# Mutating an antibody Fv against D,D-heptose 1,7-bisphosphate phosphatase

The binder covers a patch of loops and helices on bacterial D,D-heptose 1,7-bisphosphate phosphatase, where arginines and lysines lie among tyrosines and glycines. Every structure and binding outcome here is a computed prediction, with nothing measured.

Target sequence: MHKAIFLDRDGTINEEMGYINHISRFKIFPFTFDAIKLLKECGYKIIVITNQAGLARGYFSEEVLQSVHDKLMDEAQKTGAGIDKIYYCPHLPGAAVKKYDRDCSCRKPKTGMLEKARDELNIDLSRSVMIGDRYKDMQFGWKMGLKTVLVLSGYGKGEYTHQREQWEREPDMVAENLLEAAQEICKTHSS

Starting Fv: VH: EVQLVQSGAEVKKPGESLKISCKGSGYNFTYSSIGWVRQMPGKGLEWMGDIYLDDDDTYYSEKFKVQVTISADKSISTAYLQWSSLKASDTAMYYCARHESTGTEYKDYWGQGTLVTVSS VL: DIVMTQTPLSLSVTPGQPASISCRSSQSVLNNQGKNLLHWYLQKPGQSPQLLIYEASKRAEGVPDRFSGSGSGTDFTLKISRVEAEDVGVYYCMQAEQQPYTFGQGTKVEIK

The predicted pose of the binder on its target:
């Protein structure tokens, strides 16, 4: 069984831009591939888990989403920071776009995408980490027994600064961004 | 009938916290979002961000994403705008607005506004 | 960010006469479905904004037919065929194509 890093996409890998409806709005952070490369060198599989309700709301097409994910995968591969798989959920109950109007098992905080990744990639969740920029990513990770890292990129700083007194549980780690998270994870792993 | 009713006017000092509310009634929550708009005295309108009530998904403009928190309580059809530490420059009228966009029809409704005054 | 520029910033109109307000965006607000995501609002004195025109040219429910919108891409116009006393207030254009959504500076319409 393999250990893995589960990443949210927006605000962790790339700038938080709301619904990304054109490739030009998909801006990968300058540290992302350095971080992913470091995590892979520490023996982690790299798995992206993302809700994409913009498809269900009609804000962008499958073709736009595919072009975004193709760009991410291509650039990651070229830098030696290969991503093992991207999972996304296009569904939203009551959605404007009929084919995505579904109460599925895959939309976070439901665990279907993570369970699928676990089974397809043979992942040991007890040795795996969830990294995201929202507290709900931490809650999602805890449902499956993952260690959790909150990054302060994207929306993370606002939530950490203004909402943490309301949290029932602290993230296992807080880092400025994905690169700092990777450095701390690999430091703990090697020691 | 669709209504958005906001909490009352607030007078605060710099450094104090504040949470204002927007309660919706008389409408279908399918595809609903609540947005927040700031209007500084004598100035125009500024979009701050919004929340989708069905999944609590939030979006902020860059100017506001570290300055405020947008949240909701779906069980009472209420959205919130919150500051942890007010500044004098937060003095403004704050509106909530509900709009639906399905690609074929566009409707919106506005709250009455909440005047926030921050002075020493 | 898409900058929305309105002209004029103020307008004094004799009752019954037409009025025209221009809105220009720094980037196209035409989406991939061929819709101009440009909306017009009126804020009457002491009131909340209210939607007049959506998607550049479509009147919102209950809006009189003396209000019309036109334009595409980056250049848009709101016209009032006959200004009435109840039409006084500040008019805003807003784009919803790209986050952050942005408003024009506003155009104050007064009766002379």
């Amino acid at each position: 069984m393999h250990k893995a890093i589960f990443l949210d996409r927006d605000g962790t890998i790339n700038e938080e831009m709301g619904y990304i409806n054109h490739i030009s709005r998909f801006k990968i952070f300058p540290f992302t591939f350095d971080a992913i490369k470091l995590l892979k060198e520490c023996g982690y599989k790299i798995i992206v888990i993302t809700n994409q309700a913009g498809l269900a709301r009609g804000y962008f097409s499958e073709e736009v989403l595919q072009s975004v994910h193709d760009k991410l995968m291509d650039e990651a591969q070229k830098t030696g920071a290969g991503i093992d798989k991207i999972y996304y959920c296009p569904h939203l109950p009551g959605a404007a776009v009929k084919k995505y109007d579904r109460d599925c098992s895959c939309r976070k905080p439901k665990t279907g995408m993570l369970e699928k990744a676990r089974d397809e990639l043979n992942i040991d969740l007890s040795r795996s980490v969830m990294i995201g920029d929202r507290y709900k990513d931490m809650q999602f990770g805890w449902k499956m027994g993952l260690k959790t890292v909150l990054v302060l990129s994207g929306y993370g700083k606002g939530e950490y600064t203004h909402q943490r007194e309301q949290w029932e549980r602290e993230p296992d780690m807080v880092a400025e961004n994905l690169l700092e998270a990777a450095q701390e994870i690999c430091k703990t792993h090697s020691s | 009938e669709v209504q958005l009713v906001q909490s009352g006017a607030e007078v605060k000092k710099p450094g104090e916290s504040l949470k204002i509310s927007c309660k919706g009634s008389g409408y279908n929550f399918t595809y609903s979002s609540i947005g927040w708009v700031r209007q500084m005295p004598g100035k125009g309108l500024e979009w701050m961000g919004d929340i989708y009530l069905d999944d609590d998904d939030t979006y902020y403009s860059e100017k506001f994403k570290v300055q405020v928190t947008i949240s909701a309580d779906k069980s009472i059809s209420t959205a919130y705008l919150q500051w942890s530490s007010l500044k004098a420059s937060d003095t403004a009228m704050y509106y909530c607005a509900r709009h639906e966009s399905t690609g074929t029809e566009y409707k919106d409704y506005w709250g009455q506004g909440t005047l926030v005054t921050v002075s020493s | 960010d898409i900058v929305m520029t309105q002209t004029p910033l103020s307008l004094s109109v004799t009752p019954g006469q037409p009025a025209s307000i221009s809105c220009r965006s720094s980037q196209s607000v035409l989406n991939n479905q061929g819709k101009n995501l440009l909306h017009w609002y009126l804020q009457k004195p002491g009131q909340s904004p209210q939607l007049l025109i959506y998607e550049a040219s479509k009147r919102a429910e209950g809006v009189p037919d003396r209000f019309s919108g036109s334009g595409s891409g980056t250049d848009f116009t709101l016209k009032i065929s006959r200004v009435e006393a109840e039409d006084v207030g500040v008019y805003y254009c807003m784009q919803a194509e790209q986050q952050p959504y942005t408003f024009g500076q506003g155009t104050k319409v007064e009766i002379k």

Binder residues carry H: for the heavy chain or L: for the light chain, and target residues have no prefix. Numbering runs sequentially along each chain rather than following an antibody scheme. Each mutation is made on the parent sequence, meaning the best design so far.

## Trial 1: D to F at position H:55

With D to F at position H:55, predicted affinity falls sharply. In the parent sequence, this CDR-H2 aspartate forms salt bridges with R57 and R107. With phenylalanine, the Fv cannot be placed reliably on the target. A bulky, uncharged ring is presumably a poor substitute for a carboxylate beside these arginines.

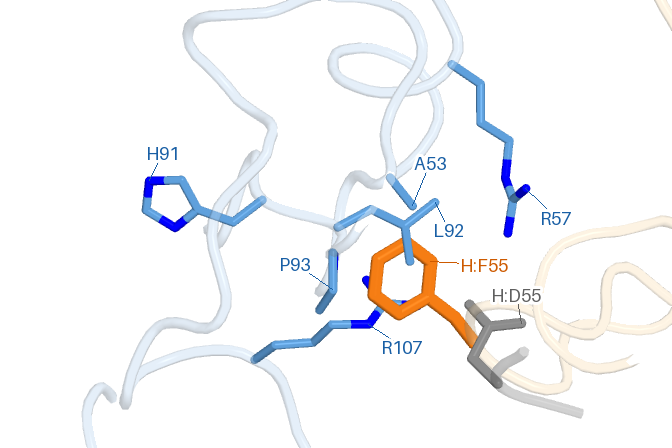
D to F at H:55, overlaid on the parent pose near R57 and R107, with the old side chain gray, the new one orange and target residues blue. Throughout, dashed lines are the polar contacts of just the one model drawn; some don't hold up in repeat predictions, and the text doesn't count them.

## Trial 2: N to Y at position L:32

The variant with N to Y at position L:32 is predicted to bind more strongly than the parent sequence. The CDR-L1 asparagine has no steady partner, whereas tyrosine lies against G58, Y59, F60 and S61. Its broad ring probably covers loop surface that the shorter amide cannot reach. Elsewhere, H:Y31 gains contact with P93, L:Q99 meets G18, and the H:T58 backbone hydrogen-bonds to R134. This variant becomes the parent sequence.

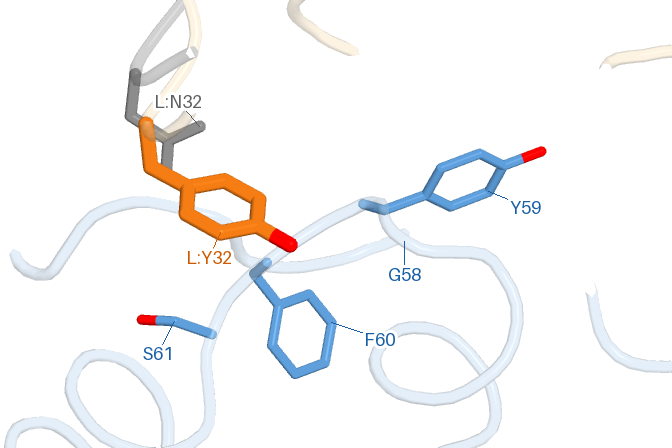
N to Y at L:32, with G58, Y59, F60 and S61.

## Trial 3: Y to S at position L:32

Against the parent sequence, Y to S at position L:32 likely loses on binding. Serine makes no lasting contact with the G58 to S61 loop that tyrosine covers. Both have a hydroxyl, so the ring's reach and area seem to be what matters. Tyrosine stays.

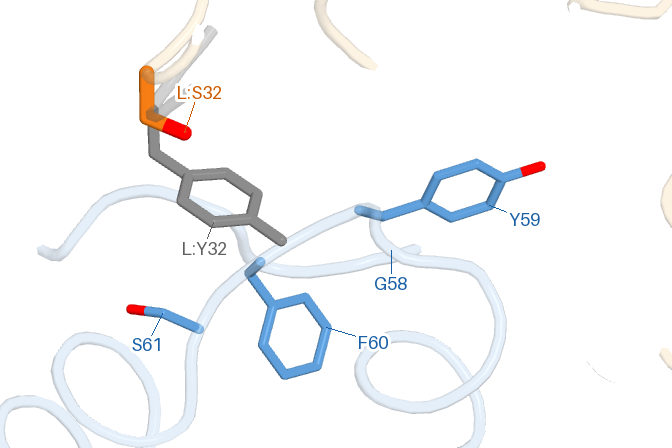
Y to S at L:32, beside the target loop from G58 to S61.

## Trial 4: Y to F at position H:31

With Y to F at position H:31, predicted affinity stays about where it was. This CDR-H1 tyrosine rests on P93, while phenylalanine only grazes P93 and G94, and H:D57 picks up a hydrogen bond to Y19. The hydroxyl appears dispensable, but the mutation is not kept.

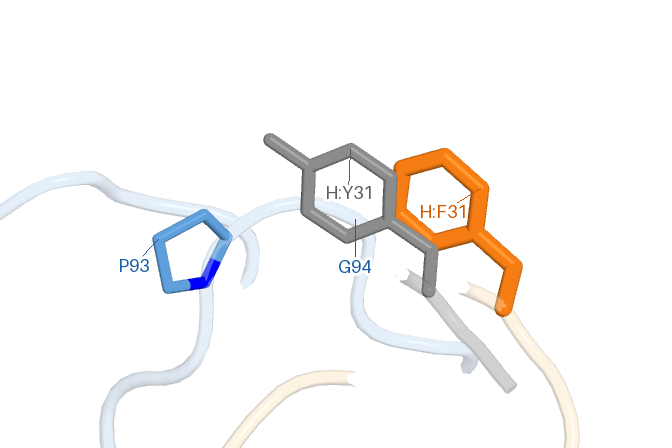
Y to F at H:31, with P93 and G94.

## Trial 5: D to Y at position H:55

The variant with D to Y at position H:55 is predicted to bind far less strongly than the parent sequence. Tyrosine leans against L92 and R107, but the aspartate's salt bridges to R57 and R107 are gone. The pose also shifts: H:D54 loses its bridge to R57 and its contact with L92, and H:D57 loses its bridge to K136. Ring packing apparently cannot make up for the disrupted charge network.

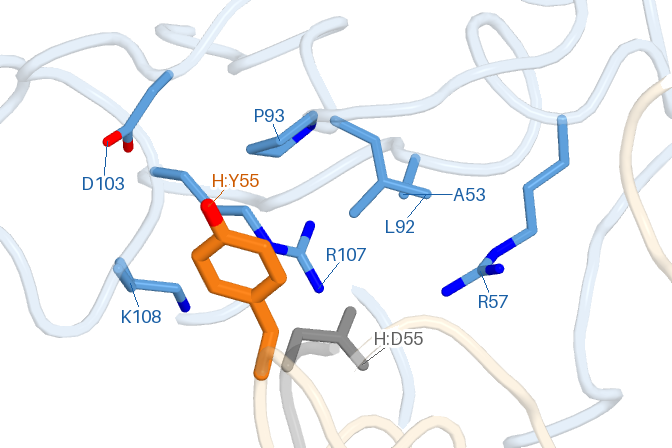
D to Y at H:55, with R57, L92 and R107.

## Trial 6: D to P at position H:55

Against the parent sequence, D to P at position H:55 likely loses heavily on binding. No dependable pose emerges, so there are no new contacts to read. Proline may strain the loop, but like both aromatic replacements it also removes the charge facing R57 and R107, which is the simplest shared explanation. Aspartate stays.

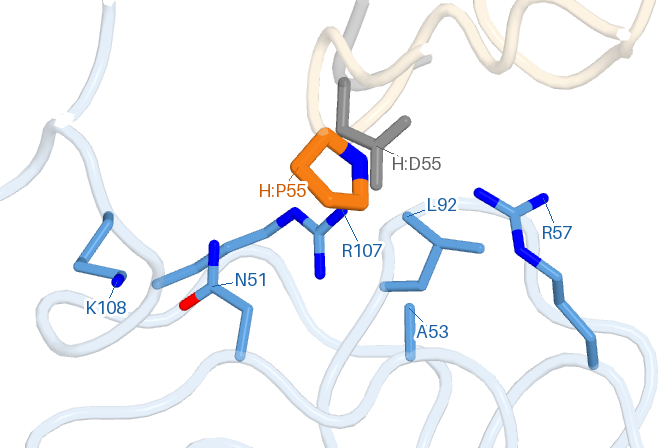
D to P at H:55, overlaid on the parent pose near R57, L92 and R107.

## Trial 7: T to D at position H:58

With T to D at position H:58, computed affinity hardly moves. This CDR-H2 threonine hydrogen-bonds to R134 through both backbone and side chain, and aspartate forms a salt bridge instead. H:D55 gains contact with L92, and H:D57 trades its K136 bridge for a hydrogen bond to Y19, while H:Y31 leaves P93 and L:Q99 leaves G18. The gains and losses may simply cancel, and threonine is retained.

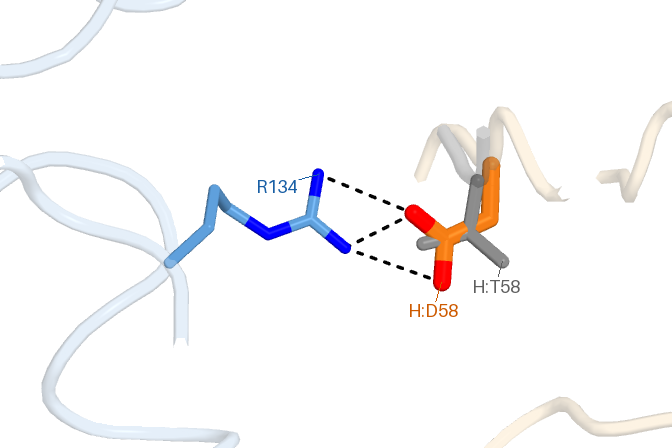
T to D at H:58, with R134.

## Trial 8: Y to S at position H:59

The variant with Y to S at position H:59 is expected to bind much more weakly than the parent sequence. This CDR-H2 tyrosine sits against G18, and with serine the modelled placement becomes uncertain. Glycine leaves its backbone accessible to a flat ring, and serine is probably too small to fill that space. The mutation is dropped.

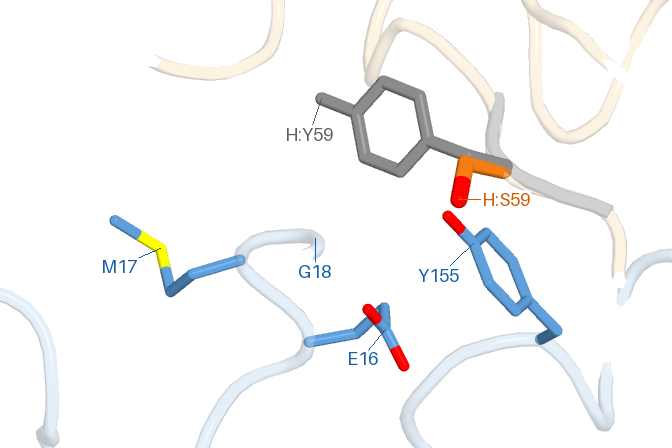
Y to S at H:59, overlaid on the parent pose near E16, M17, G18 and Y155.

## Trial 9: Y to P at position L:32

Against the parent sequence, Y to P at position L:32 likely loses on binding by a wide margin. Proline gives up the G58 to S61 loop and merely brushes N21. Hydrogen bonds from the L:E97 backbone to N21 and from L:Q98 to R25 also disappear, as does the H:Y31 contact with P93. Beyond removing the ring, proline may reshape CDR-L1 and disturb neighboring CDR-L3.

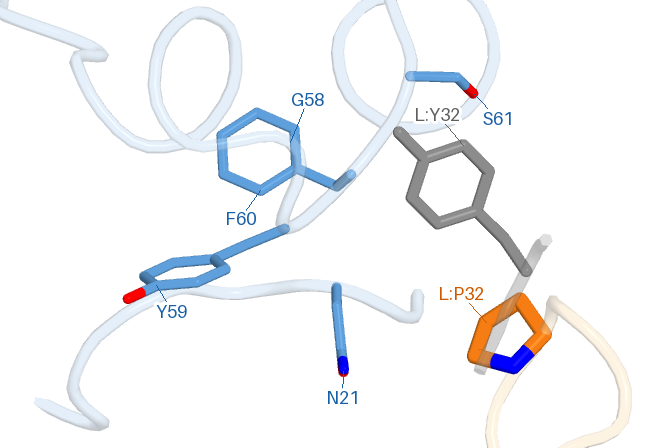
Y to P at L:32, with N21 and the G58 to S61 loop.

## Trial 10: T to A at position H:58

With T to A at position H:58, predicted affinity is essentially unchanged. Alanine loses the side-chain hydrogen bond to R134 but keeps the backbone one, and H:D54 gains a salt bridge to R107. Since threonine, aspartate and alanine fare alike, this side chain probably contributes little. The parent sequence stands.

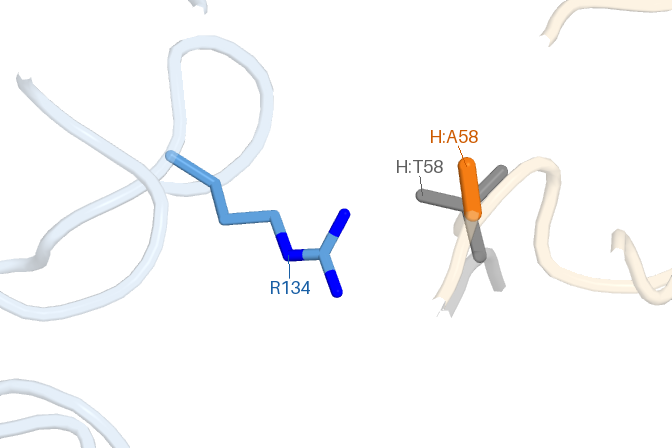
T to A at H:58, with R134.

## Trial 11: Y to K at position H:31

The variant with Y to K at position H:31 is predicted to bind more strongly than the parent sequence. Tyrosine touches P93, yet lysine has no consistent target partner, so the contacts do not explain the gain. H:K31 is carried forward alongside L:Y32.

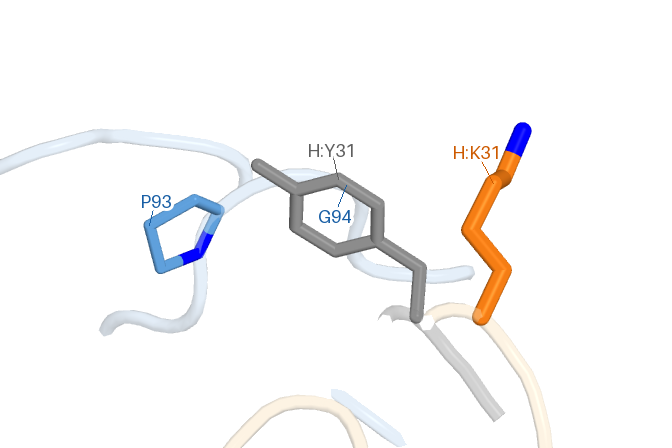
Y to K at H:31, with P93 and G94.

## Trial 12: K to Y at position H:107

Against the parent sequence, K to Y at position H:107 likely wins on binding. Neither residue at this CDR-H3 position steadily touches the target. However, H:E105 now rests against the target's Y59 and H:Y59 hydrogen-bonds to Y19, while L:Q99 loses its bond to the Y19 backbone. The benefit may be indirect, perhaps through the shape of CDR-H3. The mutation joins the parent sequence.

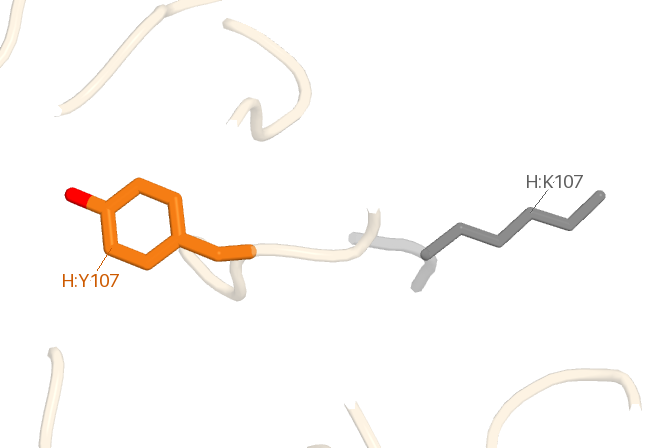
K to Y at H:107, with the earlier binder overlaid on the new pose and no target residue near enough to draw.

## Trial 13: Q to W at position L:99

With Q to W at position L:99, predicted affinity falls. This CDR-L3 position keeps its backbone hydrogen bond to R25, and tryptophan adds contact with G18 and Y19. Meanwhile, the H:D56 backbone loses its hydrogen bond to K136. The large indole may nudge the heavy chain out of its preferred fit. Glutamine stays.

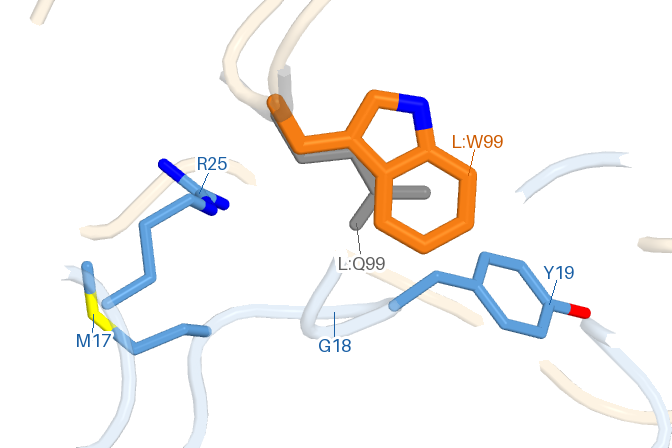
Q to W at L:99, with M17, G18, Y19 and R25.

## Trial 14: S to L at position H:101

The variant with S to L at position H:101 is predicted to bind about as strongly as the parent sequence. This CDR-H3 serine hydrogen-bonds through its backbone to R57 and Y59, whereas leucine only skims those residues and A96. The H:D56 bond to K136 also goes. The contacts leave it unclear why these losses cost so little, and serine is retained.

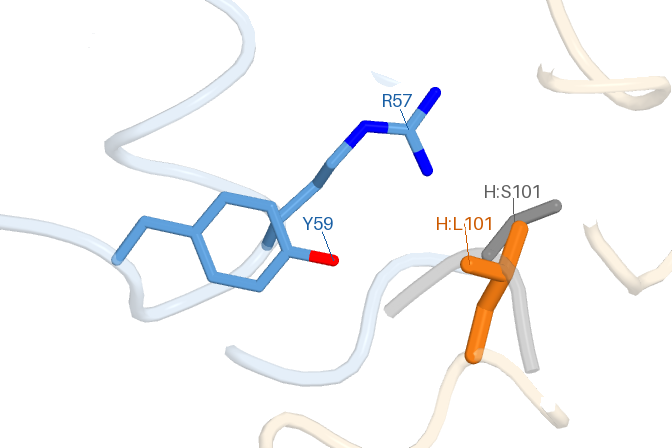
S to L at H:101, with R57 and Y59.

## The resulting design and what this target wants

The best design combines N to Y at position L:32, Y to K at position H:31 and K to Y at position H:107. It is predicted to bind far better than the start, with a confidently modelled interface.

Final Fv: VH: EVQLVQSGAEVKKPGESLKISCKGSGYNFTKSSIGWVRQMPGKGLEWMGDIYLDDDDTYYSEKFKVQVTISADKSISTAYLQWSSLKASDTAMYYCARHESTGTEYYDYWGQGTLVTVSS VL: DIVMTQTPLSLSVTPGQPASISCRSSQSVLNYQGKNLLHWYLQKPGQSPQLLIYEASKRAEGVPDRFSGSGSGTDFTLKISRVEAEDVGVYYCMQAEQQPYTFGQGTKVEIK

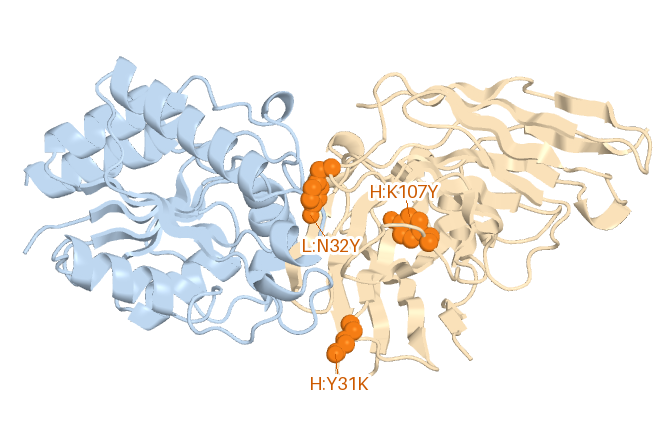
The whole final complex, with the target pale blue, the binder pale orange and side chains that differ from the start as orange spheres.

The predictions favor an acidic CDR-H2 facing the target's basic residues, with H:D54 and H:D55 pairing with R57, and H:D57 with K136. They also favor aromatic rings against glycine-containing loops: H:Y59 on G18 and Y19, and L:Y32 along G58 to S61. Of these, H:55, H:59 and L:32 are tested directly. H:Y52, CDR-H3, CDR-L3 and heavy-chain framework contacts around Y155 and H162 complete the modelled interface.

Lysine at H:31 and tyrosine at H:107 are preferred despite lacking steady contacts, while H:58 and H:101 tolerate the replacements tried. For the best predicted binding, avoid removing the charge at H:55, shrinking the tyrosines at H:59 or L:32, placing proline at H:55 or L:32, and swapping the glutamine at L:99 for bulky tryptophan.